Editing a nanobody against a bacterial DUF7689 domain-containing protein

The nanobody covered a patch of helix, strands and loops on the target, a bacterial DUF7689 domain-containing protein, where hydrophobic side chains lay beside charged ones. All structures and binding effects here were computed, not measured, and may be mistaken.

Target sequence: MESLVEVFGGLDYEPCGNNGLESGFEKIALYERDGRFEHAALQTSTGRWRSKMGEGPVIEHPSPESLADGMYGNPTILMRRRRG

Starting nanobody: QVQLQESGGGLVQAGGSLRLSCTASGRTSGLIAAGWFRQAPGKEREFVATVVLAVGITDYADSVKGRFTISRDNAKNTVYLQMNSLKPEDTAVYYCAASLYLDALRPSDFAYWGQGTQVTVSS

Predicted complex (target, then binder):
């Protein structure tokens, strides 16, 4: 299974250092557990984040860190791509 | 460079179910999200559902939550809309759409569109 870092890298996302809204960019946060990246949160247009909870619901949360230290690990990589 | 083809529309009684399919062909490797919109006569095209293809993060219009489910089969370049508990108000042409962007909700966020498939829900 290809890691989410590789997946989004292949879609021209690049690492970035901040989880705030940046005009002209879209962002995703990748969660690391045991050296693997198998979970992500999507930044919405309001600066909040959306995650798929395994087979459960999609939830909206205020930051990648609000799901830290859970079953999906910690949000250690942020990636962005220019919109347009 | 991307063609979208819907199927699965038709006539169904209220309370019934339909499953729509949308298959993408062409240069699909850059697609990030796919979704469904619908348009009833005399109304604006409205958002129904989206899915981020790589990670399965979905969003739904309030009017369809709990009744419709969007899913994808990336190996087949296909996105589905399972429509349950259909109401006459769901009658519309349903359009598949695909986006190059992560947070895509408005029609202008979608670069590629299908021709539409008619769904008619009789009372």
């Amino acid at each position: 299974m290809e890691s989410l870092v590789e997946v989004f890298g292949g879609l021209d996302y690049e690492p970035c250092g901040n989880n705030g809204l940046e005009s002209g960019f879209e962002k995703i946060a990748l969660y690391e557990r045991d050296g693997r990246f198998e979970h992500a949160a999507l930044q919405t247009s309001t600066g909040r984040w959306r995650s798929k909870m395994g087979e459960g619901p999609v939830i909206e949360h205020p930051s990648p860190e609000s799901l830290a230290d859970g079953m999906y690990g910690n949000p250690t990589i942020l990636m962005r791509r220019r919109r347009g | 460079q991307v063609q979208l083809q819907e199927s699965g529309g038709g006539l169904v009684q209220a309370g019934g179910s339909l499953r729509l399919s949308c298959t993408a062909s062409g240069r699909t490797s850059g697609l990030i999200a796919a979704g469904w919109f619908r348009q009833a006569p005399g109304k604006e095209r409205e958002f129904v559902a989206t899915v981020v293809l790589a990670v399965g993060i979905t969003d739904y219009a309030d009017s369809v939550k709990g009744r419709f489910t969007i899913s994808r089969d990336n190996a087949k370049n296909t996105v589905y809309l399972q429509m349950n508990s259909l109401k006459p108000e769901d009658t519309a042409v349903y359009y598949c759409a695909a986006s190059l962007y992560l947070d895509a909700l408005r029609p202008s966020d979608f670069a590629y569109w299908g021709q539409g498939t008619q769904v008619t829900v009789s009372s």

Numbering ran sequentially along each chain, not by an antibody scheme. Each round edited the reference, meaning the best nanobody so far.

Round 1. Tyrosine was evaluated in place of CDR2 Asp59, which had packed against the target's Arg50 and formed a salt bridge with it. This binder was predicted to bind far more weakly than the reference. No reliable pose emerged, plausibly because a neutral ring could not replace the charge pair.

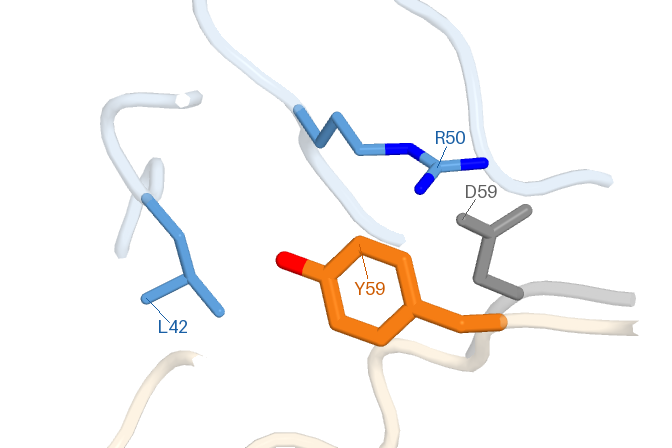
Tyrosine in place of Asp59 near target Leu42 and Arg50, with the old side chain gray, the new one orange and target residues blue. Throughout, dashed lines are the polar contacts of just the one model drawn; the discussion ignores those that don't recur across predictions.

Round 2. CDR1 took aspartate in place of Gly30, which had grazed the target's Leu11, and valine in place of Ile32, which had rested on its Tyr13. With both applied, predicted binding was enhanced, and this became the reference. Asp30 still only brushed Leu11, Val32 packed against it, and the binder's Tyr101 gained a hydrogen bond to the backbone of target Gly84. This round could not separate the two edits' contributions.

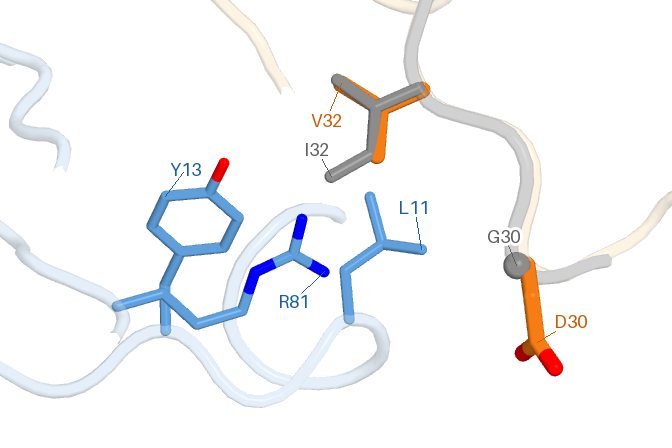
Aspartate in place of Gly30 and valine in place of Ile32, near target Leu11, Tyr13 and Arg81.

Round 3. CDR2 took methionine in place of Ala54, which had touched the target's Phe8, and leucine in place of Ile57, which had lain against its Ala41, Leu42, Arg50 and Ser51. Modelled binding deteriorated sharply versus the reference. The binder had no dependable pose; either added bulk at 54 or shifted branching at 57 could have spoiled the fit.

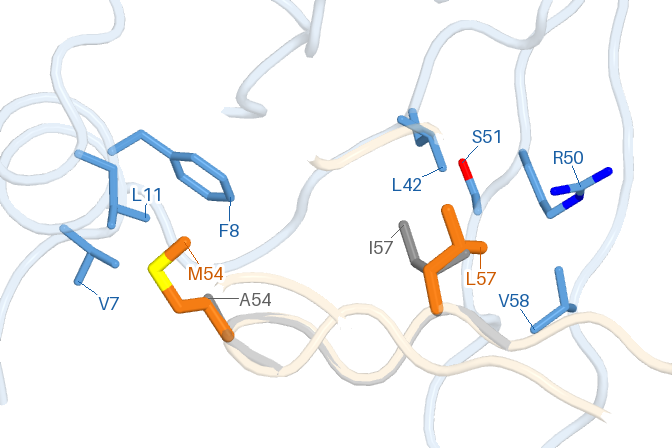
Methionine in place of Ala54 and leucine in place of Ile57, overlaid on the reference pose near target Phe8, Leu42 and Arg50.

Round 4. Serine went in place of CDR1 Ala33, which had no lasting target contact. The edit was predicted to be favorable for binding and was carried forward. Ser33 also stayed off the target, although the binder's Val55 gained packing on target Ala40. Any benefit was probably indirect, perhaps through loop positioning.

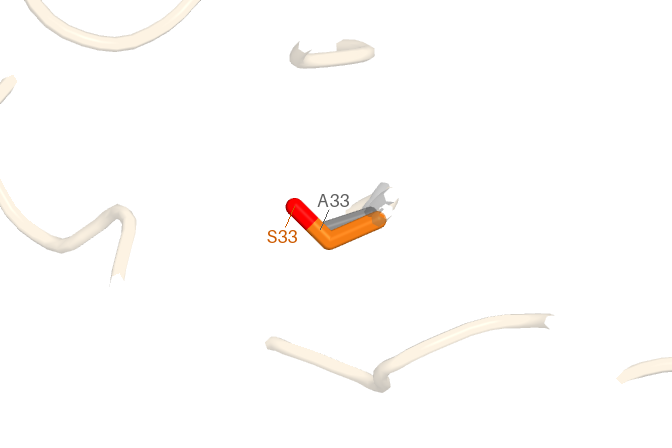
Serine in place of Ala33, with no target residue close enough to draw.

Round 5. Lysine went in place of CDR3 Tyr101, which had packed against the target's Glu26, Arg83 and Gly84. Computed binding strength seemed far lower than for the reference. No convincing pose was found. Lysine lacked the flat ring and may have been repelled by Arg83, despite the nearby glutamate.

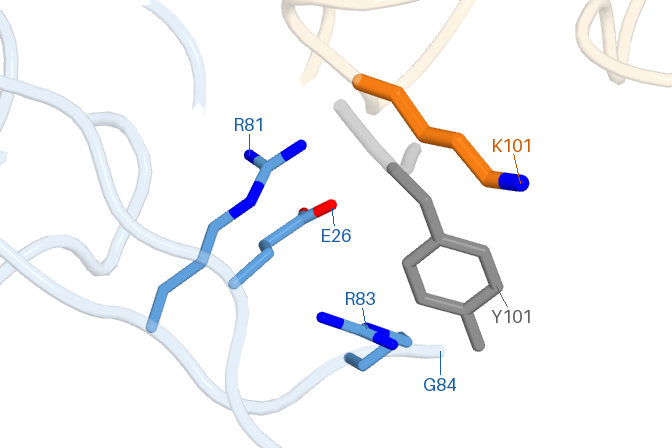
Lysine in place of Tyr101 near target Glu26, Arg83 and Gly84.

Round 6. Tyrosine was evaluated in place of Asp30, at the edge of target Leu11, with phenylalanine in place of CDR3 Leu102. That leucine had nestled among the target's Phe8, Tyr13, Glu26 and Ile28, its backbone hydrogen-bonded to Glu26. This binder was expected to bind much more weakly than the reference. Its placement was uncertain, and either new ring might have caused crowding.

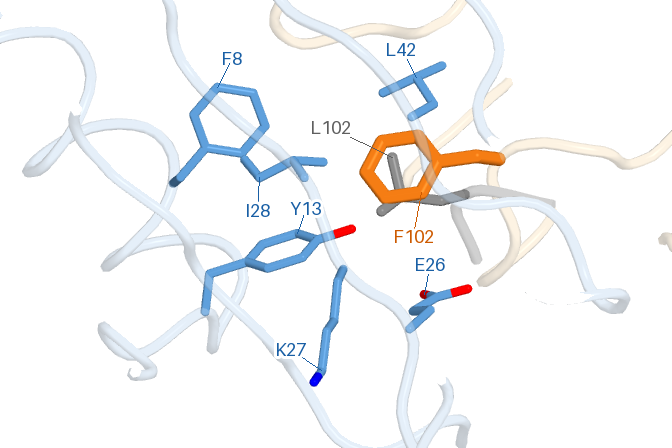
Phenylalanine in place of Leu102 near target Phe8, Tyr13, Glu26 and Ile28.

Round 7. Arginine went in place of Tyr101, the ring against target Glu26, Arg83 and Gly84. With this applied, predicted binding was greatly reduced. As with lysine, no trustworthy pose resulted, suggesting that a flexible cation was a poor substitute for the ring beside Arg83.

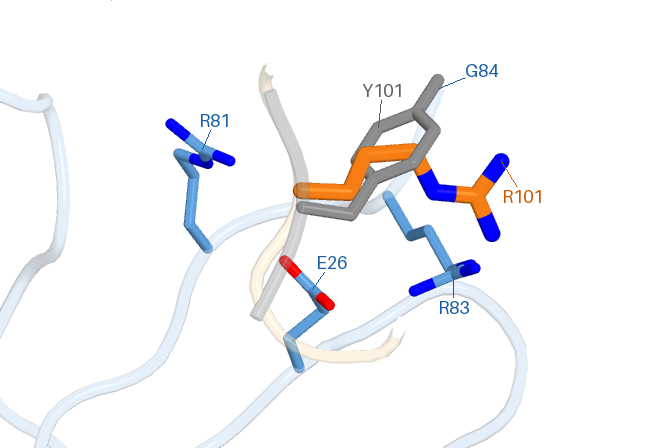
Arginine in place of Tyr101, overlaid on the reference pose near target Glu26, Arg83 and Gly84.

Round 8. Histidine went in place of Leu102, the occupant of the pocket formed by target Phe8, Tyr13, Glu26 and Ile28. Modelled binding fell steeply versus the reference. His102 hydrogen-bonded to the target's Tyr13 and Glu26 and to its backbone at Lys27 and Gln43, but lost Phe8 and Ile28, while contacts shifted elsewhere. The new polar bonds apparently did not repay the lost hydrophobic fit.

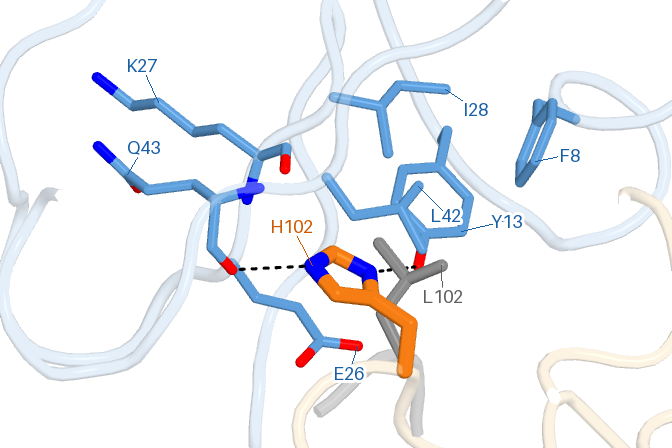
Histidine in place of Leu102 near target Tyr13, Glu26, Lys27, Ile28 and Gln43.

Round 9. Tyrosine went in place of the same Leu102, which had touched target Phe8, Tyr13, Glu26 and Ile28. The edit was predicted to be unfavorable for binding, though less so than histidine. Tyr102 kept packing on Glu26 and Ile28, added target Leu42 and Gln43, and hydrogen-bonded to the backbone of Lys27 and Gln43. It lost Phe8, Tyr13 and the backbone bond to Glu26, suggesting that the larger ring could not sit as leucine had.

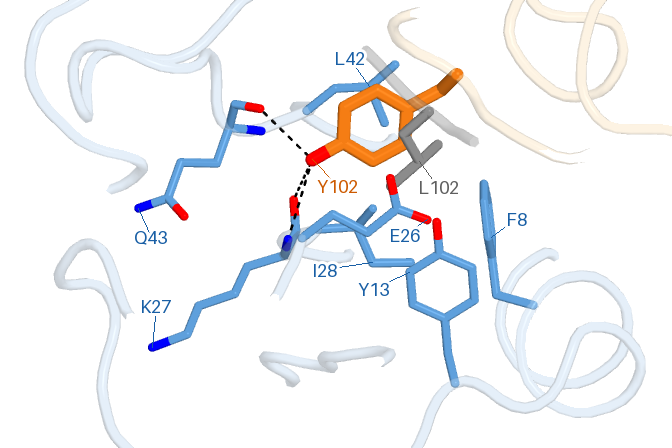
Tyrosine in place of Leu102 near target Glu26, Lys27, Ile28, Leu42 and Gln43.

Round 10. Isoleucine went back in place of Val32, which had packed on the target's Leu11. Predicted binding strength appeared much lower than for the reference, and no reliable pose remained. With Asp30 and Ser33 present, the smaller valine therefore seemed important, perhaps because an extra methylene crowded the loop.

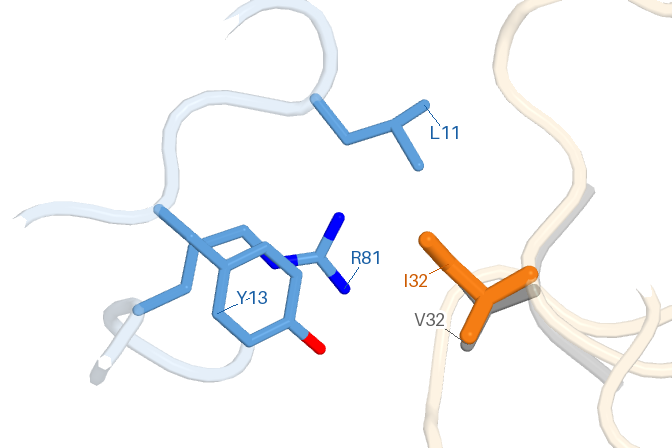
Isoleucine in place of Val32 near target Leu11, Tyr13 and Arg81.

Round 11. Glycine was evaluated in place of Leu102, whose side chain had reached target Phe8, Tyr13, Glu26 and Ile28. This binder was predicted to bind far more weakly than the reference. It found no settled pose, probably because glycine emptied the pocket and loosened CDR3.

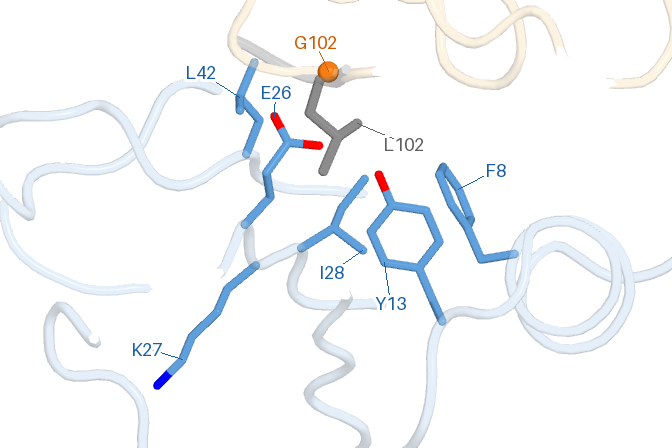
Glycine in place of Leu102, overlaid on the reference pose near target Phe8, Tyr13 and Ile28.

Round 12. Methionine went in place of Leu102, again between target Phe8, Tyr13, Glu26 and Ile28. With this applied, computed binding was strongly reduced. Met102 retained the backbone bond and most of the packing, trading Phe8 for target Leu42. The contacts did not explain so large a drop, though leucine's branched, less flexible shape may have mattered.

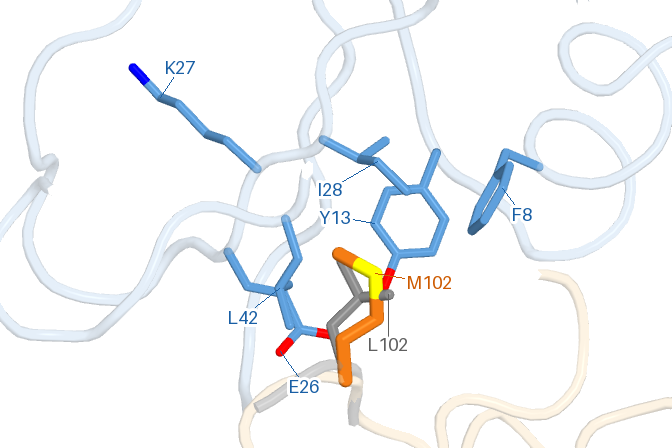
Methionine in place of Leu102 near target Tyr13, Glu26, Ile28 and Leu42.

Round 13. Arginine went in place of Leu102, which had lain against target Glu26 as well as Phe8, Tyr13 and Ile28. Predicted binding deteriorated severely versus the reference. No credible pose emerged; burying a long, charged side chain likely cost more than pairing with Glu26 could return.

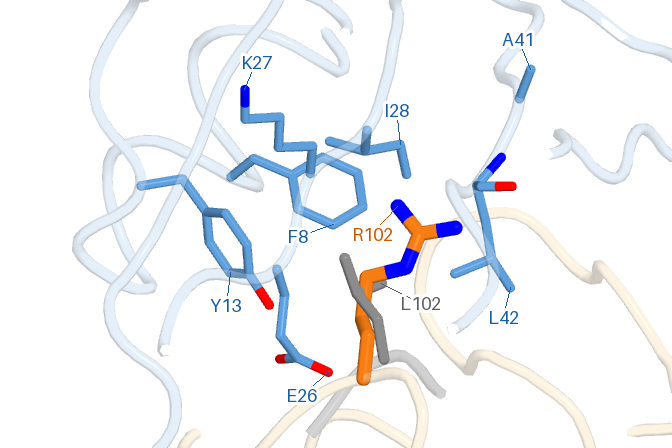
Arginine in place of Leu102, overlaid on the reference pose near target Phe8, Tyr13, Glu26 and Ile28.

Round 14. Glutamate went in place of CDR3 Asp103, which had hydrogen-bonded through its backbone to the target's Glu26 and Arg83, and also bonded to the backbone of target Ser45. The edit was modelled as favorable for binding and entered the reference. Glu103 lost the Glu26 bond, kept the other two and packed against target Thr44. Its extra methylene plausibly added that packing while preserving the charge.

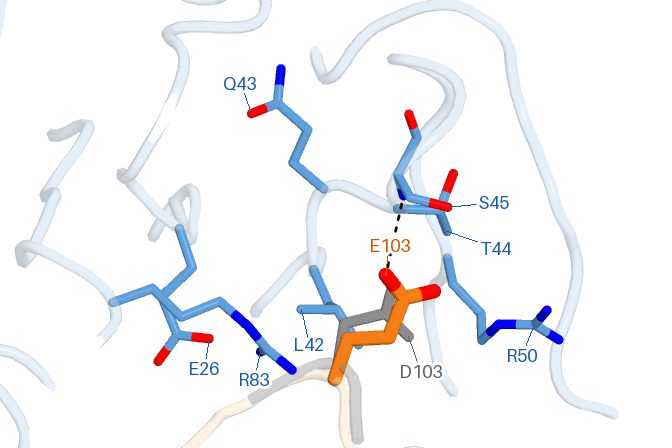
Glutamate in place of Asp103 near target Glu26, Thr44, Ser45 and Arg83.

Round 15. Aspartate went in place of Ile57, which had covered the target's Ala41, Leu42, Arg50 and Ser51. Expected binding strength was far lower than for the reference. Asp57 touched target Leu42 and Val58 and formed a salt bridge with Arg50, but the binder's Asp59 lost its own bridge and its Leu102 lost target Ile28. The edit seemingly gave up hydrophobic coverage merely to relocate a charge pair.

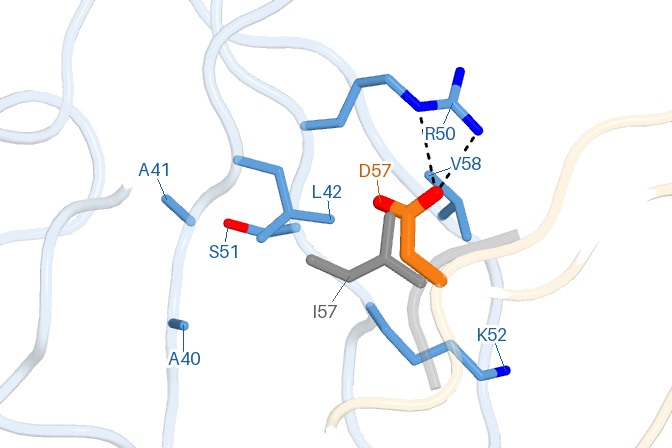
Aspartate in place of Ile57 near target Leu42, Arg50 and Val58.

Round 16. Arginine was evaluated in place of Ala54, which had touched target Phe8, with lysine in place of Leu102, which by then packed on target Tyr13, Glu26, Ile28 and Leu42. This binder was predicted to bind much more weakly than the reference and lacked a dependable pose. Both edits put charge against hydrophobic surface, so either could have been responsible.

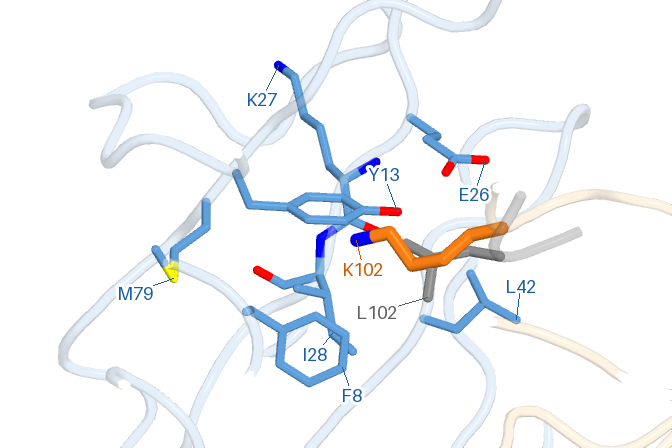
Lysine in place of Leu102, overlaid on the reference pose near target Tyr13, Glu26, Ile28 and Leu42.

The best design came from round 14 and carried Asp30, Val32, Ser33 and Glu103. It was predicted to bind far better than the starting nanobody, with moderate confidence in the modelled interface.

Final nanobody: QVQLQESGGGLVQAGGSLRLSCTASGRTSDLVSAGWFRQAPGKEREFVATVVLAVGITDYADSVKGRFTISRDNAKNTVYLQMNSLKPEDTAVYYCAASLYLEALRPSDFAYWGQGTQVTVSS

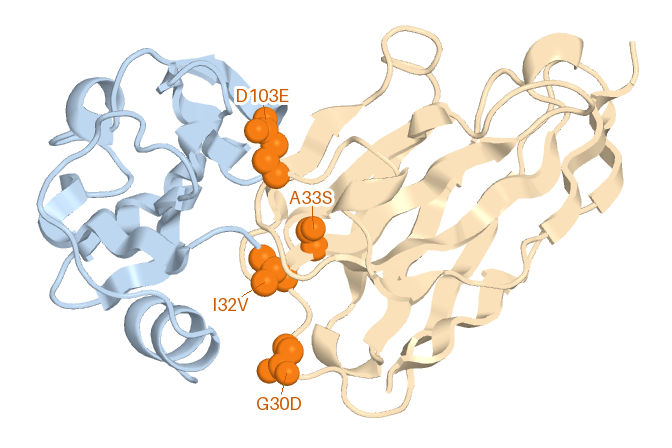
The final complex, with the target pale blue, the binder pale orange and side chains that differ from the start as orange spheres.

The predictions favored closely fitted hydrophobic side chains on the binder: leucine at 102 among target Tyr13, Glu26, Ile28 and Leu42, valine at 32 against Leu11, and isoleucine at 57 across Leu42 and Arg50. The binder's Ala54 and Val55 covered target Phe8, although neither was tested alone. Around these, the models favored aspartate at 59 for target Arg50, tyrosine at 101 beside Arg83, glutamate at 103 by Thr44 and Ser45, and serine at 33, off the interface. The binder's Asp109 salt bridge to Arg83 and Leu100 backbone bond to Arg81 were present at both start and finish, but untested. The predictions argued against positive charge at 101, extra bulk at 32, aspartate at 57, tyrosine at 59 and every replacement tried for Leu102, even those that added hydrogen bonds.